# Mutations in a minibinder against ribosomal protein bL17

The starting design was a helical minibinder of 90 residues that lay with its second and third helices against the large ribosomal subunit protein bL17 of Metamycoplasma arthritidis.

Target sequence: MANPKQVFRRNTEWWNHVERSLVTDLLIHGEIKTTLERAKRIKSKAEKMITLGKLNTLASRRQALKYLRLIPSKVANKDSVQYLFDTIAPKYKNRAGGYTRIIKIQNRAGDNAKMALIQLV

Starting design: SRLRELAREMEEAMENKDNRAFAEAAMQAKEEVAGMPEEVKERFEDLVAAHAQYMLVPDDDDEDLIERKFRNWQVAMRRFMEAVERAANQ

Modelled complex:
Amino acid sequence: MANPKQVFRRNTEWWNHVERSLVTDLLIHGEIKTTLERAKRIKSKAEKMITLGKLNTLASRRQALKYLRLIPSKVANKDSVQYLFDTIAPKYKNRAGGYTRIIKIQNRAGDNAKMALIQLV
Amino acid sequence: SRLRELAREMEEAMENKDNRAFAEAAMQAKEEVAGMPEEVKERFEDLVAAHAQYMLVPDDDDEDLIERKFRNWQVAMRRFMEAVERAANQ
């Protein structure tokens, strides 16, 4: 059997990768549907990423590169980090926070999971 | 000095987990740092990196890791303040 600490660390790393993917998808598409738990979790991270984009230093770009999945944005011919810094963050220059909204939606069939829509505002 | 005041605001914001207050103080500090010696600019970039690393740790991660990231931020803040003091004495 696997060591409990090793299993815990691997599950945390898996969740971290899922979280990064969901945050990246939210930033690129402006909206995603996911579980309520995941929506609450990525809301904080997405807003932190927008804050880094607004700060816009060399370090903030490096940290965004480490966190976000580098996938092409079909909309702007930009990768996700370029899109964050050049397009998303400037939209919020005059807003101190509250860049996302969560809308609870119908529970998922089968497992009755609490679901939500999370949107950039 | 102005940078000392902004650093205190950044510290208070981190202690209160207030990302908005941190960002506002950090953006003002960025403007002040632009005219400072290279050491101060480098320490400010280190501070931004440490802040991001702490704020991006998953909420359910290892408590020891979370504490280490916060301590790394505290070290970066101390080094930033020391660099600011050195610049002020020249």

On binder helix 2, A23 and M27 rested against target T51 and L55, while K30 hydrogen-bonded to the backbone of target L55 and N56. Helix 3 ran from E45, which bonded to target T57 and A59, to M55 and L56, which met the target helix around K48 and M49. The loop that followed reached target T12, N16 and R41. All structures and mutation effects here were inferred from computational predictions, and none was measured.

1. With M55W, the binder's predicted hold on the target tightened. The methionine on helix 3 had touched only target K48, to which it also made a backbone hydrogen bond. Tryptophan gave up that bond but spread across target K48, T51 and L52, suggesting that a broad ring covered the nonpolar parts of this helix face better than a slender chain. The mutant became the working design.

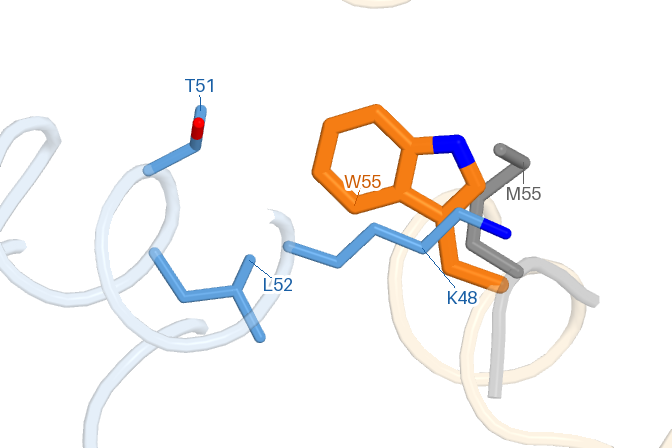
M55W beside target K48, T51 and L52, with the old side chain in gray, the new one in orange and target residues in blue. Each close-up shows one of several predicted models, with close polar atoms joined by dashes; the description keeps to bonds found in a majority of the models.

2. The E45D mutant showed reduced binding in the prediction and was set aside. Aspartate on helix 3 still hydrogen-bonded to target T57 and the backbone of A59, but leaned on A59 instead of T57. Binder K30 also lost its bond to target N56 and its contact with T57. Reaching the same partners with a side chain one carbon shorter may have disturbed the fit around this target loop.

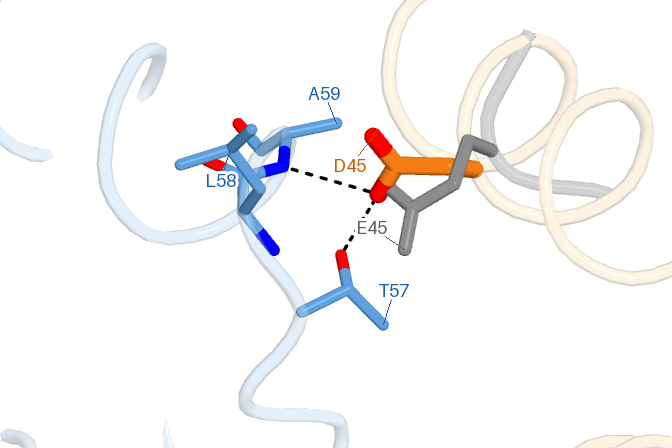
E45D with target T57, L58 and A59.

3. Under A23I, computed affinity went down, so alanine stayed. This helix 2 residue had only grazed target T51 and A96 in the working design, whereas isoleucine settled against T51. Binder W55 gained a backbone hydrogen bond to target K48, and binder V57 lost one to target K45. The branched side chain may have made its new contact at the expense of the fit farther along.

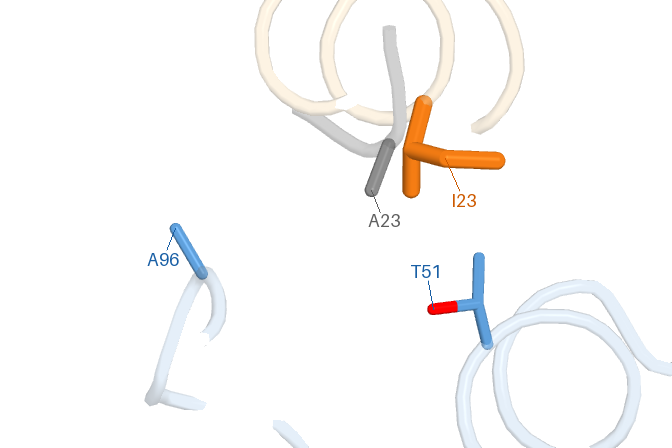
A23I with target T51 and A96.

4. The binder with L56I was predicted to underperform the working design and was dropped. Leucine, at the end of helix 3, had lain against target M49 and Y67. Isoleucine lost both and made a backbone hydrogen bond to target K45. Binder W55 also came away from target T51 and L52, and binder K30 lost its bond to target N56, though binder D62 gained a salt bridge with target R9. Branching closer to the backbone probably suited this surface less well.

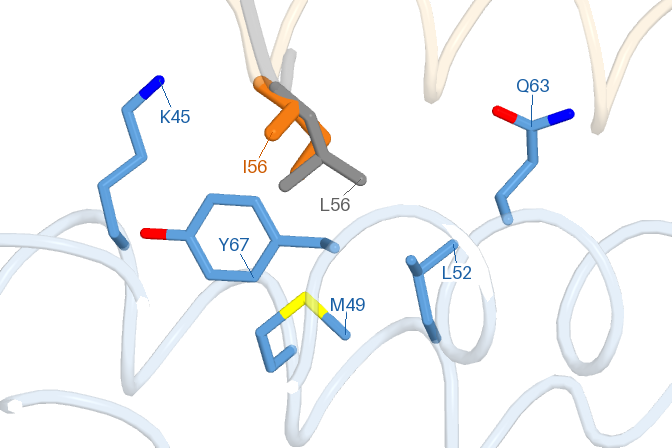
L56I with target K45, M49, L52, Q63 and Y67.

5. For H51W, predicted affinity was higher than that of the working design. Histidine on helix 3 had made no lasting contact with the target, but tryptophan reached target L52 and the binder shifted. Binder R20 formed a salt bridge with target E47, while binder E45 and V48 met target L58 and L55, respectively. Some contacts lapsed, including that of binder A52 with target L52. Covering the leucine with a large ring plausibly helped, as may the new seating. H51W joined M55W in the working design.

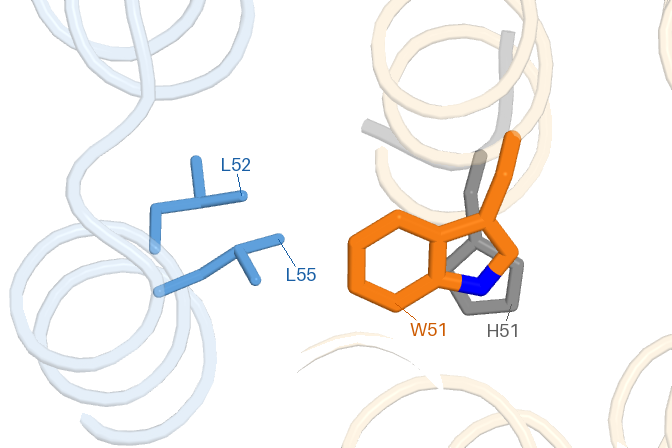
H51W with target L52 and L55.

6. With V57A, the modelled hold on the target was essentially unchanged. Neither residue at this loop position engaged the target consistently, which may explain why trimming it mattered little. A new contact between binder D60 and target T12 brought no evident benefit, and valine was retained.

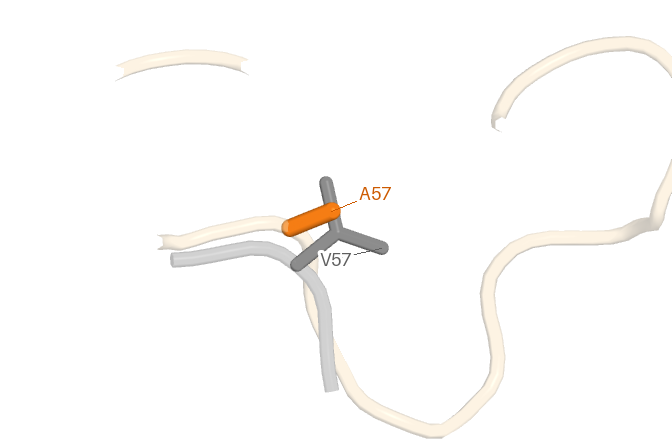
V57A, with no target residue near enough to be drawn.

7. The K30Q mutant showed greatly reduced predicted binding and was discarded. Lysine on helix 2 had hydrogen-bonded to the backbone of target L55 and N56. Glutamine kept the L55 bond and the contact with target T57, but not the N56 bond. Binder R20 lost its salt bridge, and binder E45 lost its bond to target T57 and its packing against L58. The cost may have come from this wider disturbance more than from any single missing bond.

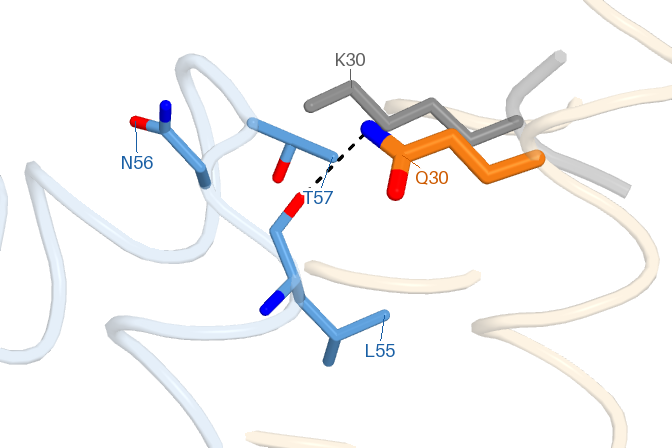
K30Q with target L55, N56 and T57.

8. Under E45D, now tried alongside both tryptophans, expected affinity went down again. Glutamate had bonded to target T57 and the backbone of both L58 and A59, and aspartate missed L58. The binder shifted, bringing its N19 to target S44 and K48 but breaking the R20 salt bridge and drawing its K30 off target N56 and T57. Since the charge was the same, reach seemed to be what counted. Glutamate stayed.

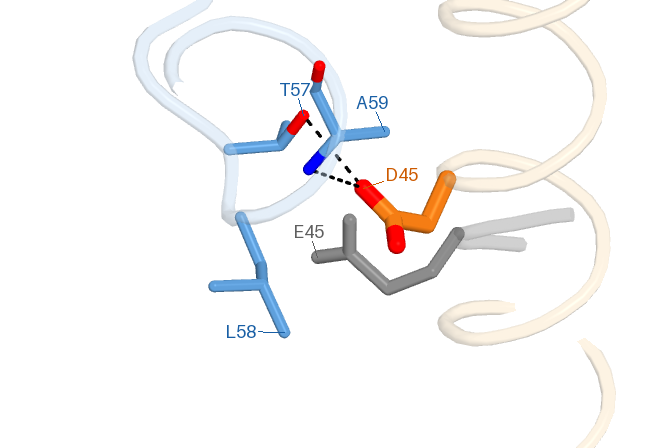
E45D with target T57, L58 and A59.

9. The binder with K69L fell short of the working design in predicted binding and was not kept. Neither side chain at this helix 4 position had a stable contact with the target. Binder R20 traded its salt bridge with target E47 for a contact with target A96, which hinted at an indirect effect, but the contacts did not establish a cause.

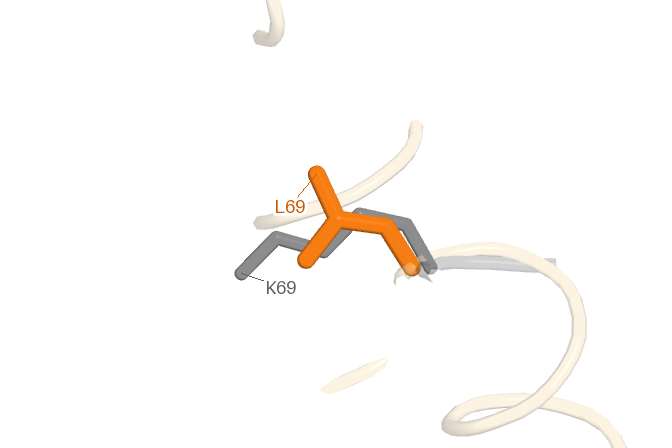
K69L, with no target residue close enough to show.

10. For W73F, computed affinity was lower than that of the working design, and tryptophan was retained. Neither ring on helix 4 engaged the target steadily, yet the binder moved. Its N19, R20 and A23 gained contacts, while it lost the R20 salt bridge and hydrogen bonds to the backbone of target N56 and L58. The larger ring may have helped support the binding helices from within the binder.

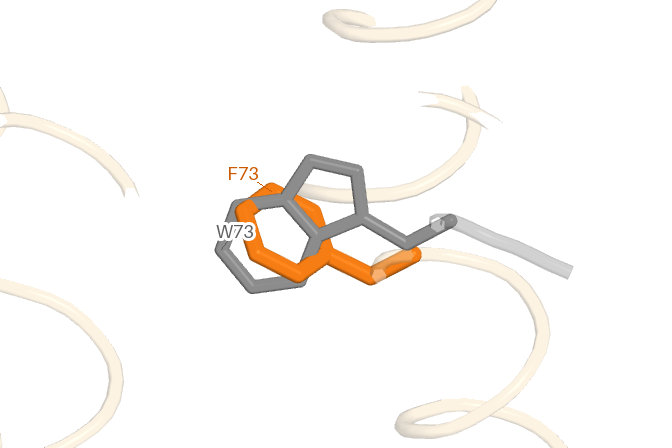
W73F, with no target residue near enough to be drawn.

11. With E45I, the predicted hold on the target loosened sharply, and the mutation was rejected. Isoleucine touched target T57 but made none of glutamate's hydrogen bonds. The binder shifted, its R20 leaving target E47 and its K30 leaving target N56 and T57. Backbone amides at the start of a helix, where target L58 and A59 lay, are natural partners for a carboxylate, and a hydrocarbon probably left them unsatisfied.

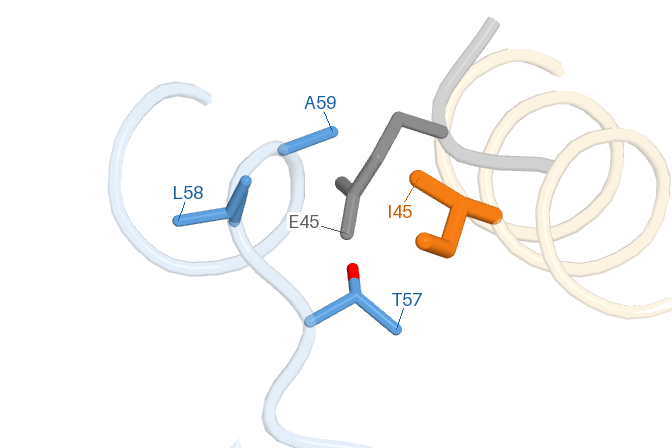
E45I with target T57, L58 and A59.

12. The D62N mutant showed about the same predicted binding and was not adopted. This loop residue had no persistent target contact before or after, so its negative charge appeared to contribute little.

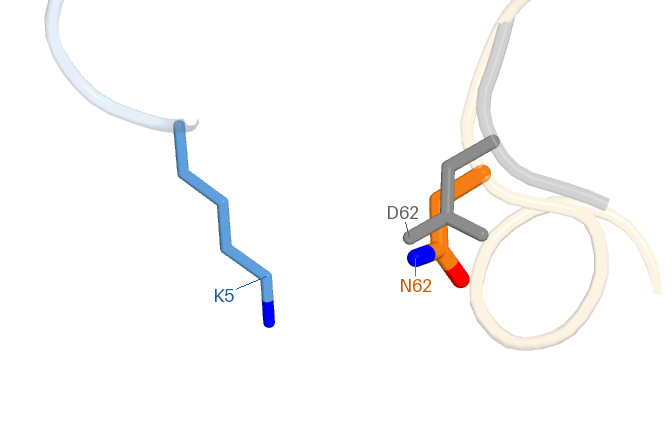
D62N with target K5.

13. Under E24M, modelled affinity held steady, and glutamate stayed. Both side chains on helix 2 merely brushed target A96, so the more hydrophobic one found little to cover. Binder E45 lost its hydrogen bond to target T57 without evident cost.

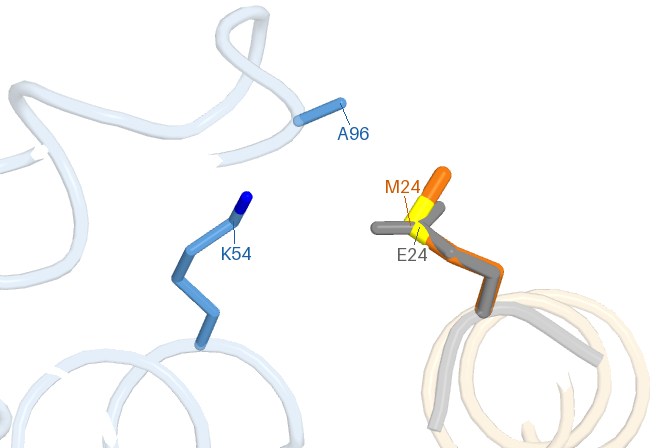
E24M with target K54 and A96.

14. The binder with M27K was predicted to bind far more weakly than the working design and was dropped. Methionine on helix 2 had nestled against target K54 and L55, whereas lysine hardly reached either. No other contacts changed, which pointed to a local cause: probably the loss of nonpolar packing, together with a positive charge placed near target K54.

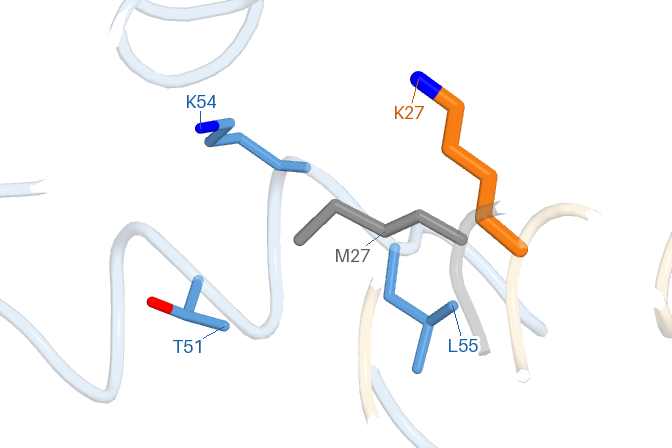
M27K with target T51, K54 and L55.

15. For W55F, predicted affinity was similar to that of the working design, which kept its tryptophan. Phenylalanine preserved the backbone bond to target K48 and the contacts with K48 and T51, and also reached target L52. Binder W51 and L56 gained nonpolar contacts, while the R20 salt bridge and the bond from binder E45 to target T57 disappeared. Either aromatic ring seemed able to cover this patch.

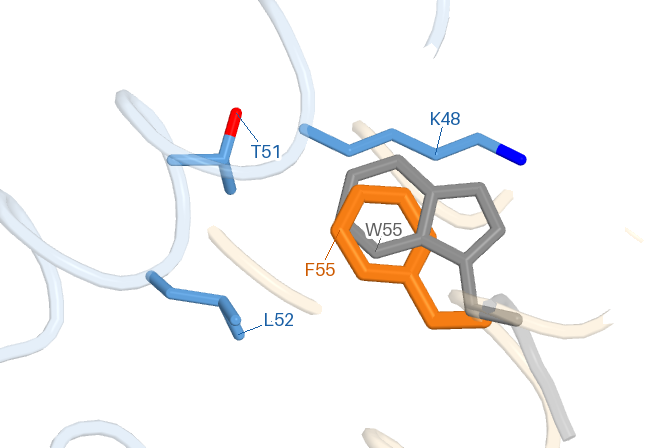
W55F with target K48, T51 and L52.

16. With K30V, the computed hold on the target was about the same, and lysine was left in place. Valine only skimmed target L55 and T57, made neither of lysine's hydrogen bonds, and cost binder R20 its salt bridge. Those interactions therefore appeared dispensable. The contacts did not fully explain why valine was tolerated when glutamine was so costly, although binder E45 kept its interactions with valine and lost some with glutamine.

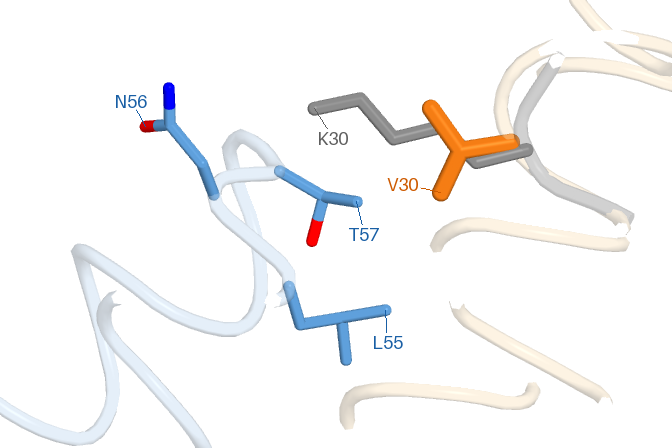
K30V with target L55, N56 and T57.

The best design overall was M55W/H51W. It was predicted to bind far better than the starting design, and its interface was modelled with confidence.

Final design: SRLRELAREMEEAMENKDNRAFAEAAMQAKEEVAGMPEEVKERFEDLVAAWAQYWLVPDDDDEDLIERKFRNWQVAMRRFMEAVERAANQ

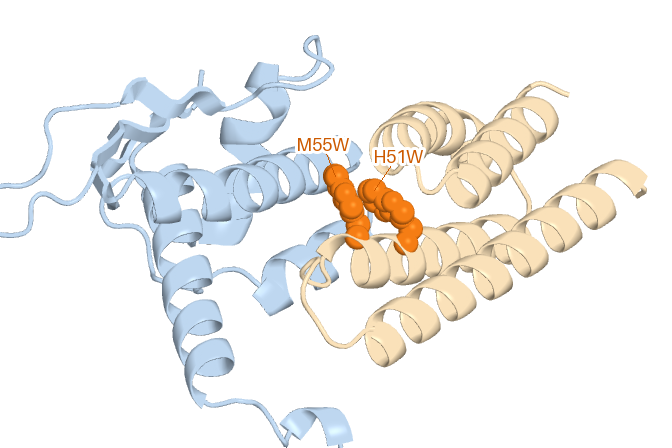
The whole final complex, with the target in pale blue, the binder in pale orange and the M55W/H51W side chains as orange spheres.

Against this target, the predictions favored aromatic rings on binder helix 3 over target K48, T51 and L52: tryptophan at position 51, and tryptophan or phenylalanine at 55. They also favored leucine at binder position 56 against target M49, and methionine at 27 against target K54 and L55. The main polar anchor was binder E45, which appeared to need both its carboxylate and its length to reach the backbone of target L58 and A59. Binder position 30 accepted lysine or valine but not glutamine.

The predictions argued against a shorter or nonpolar residue at binder position 45, lysine at 27, and isoleucine at 23 or 56. They also favored keeping binder K69 and W73, even though neither made steady contact with the target. The mutations tried at binder positions 24, 57 and 62 made little predicted difference.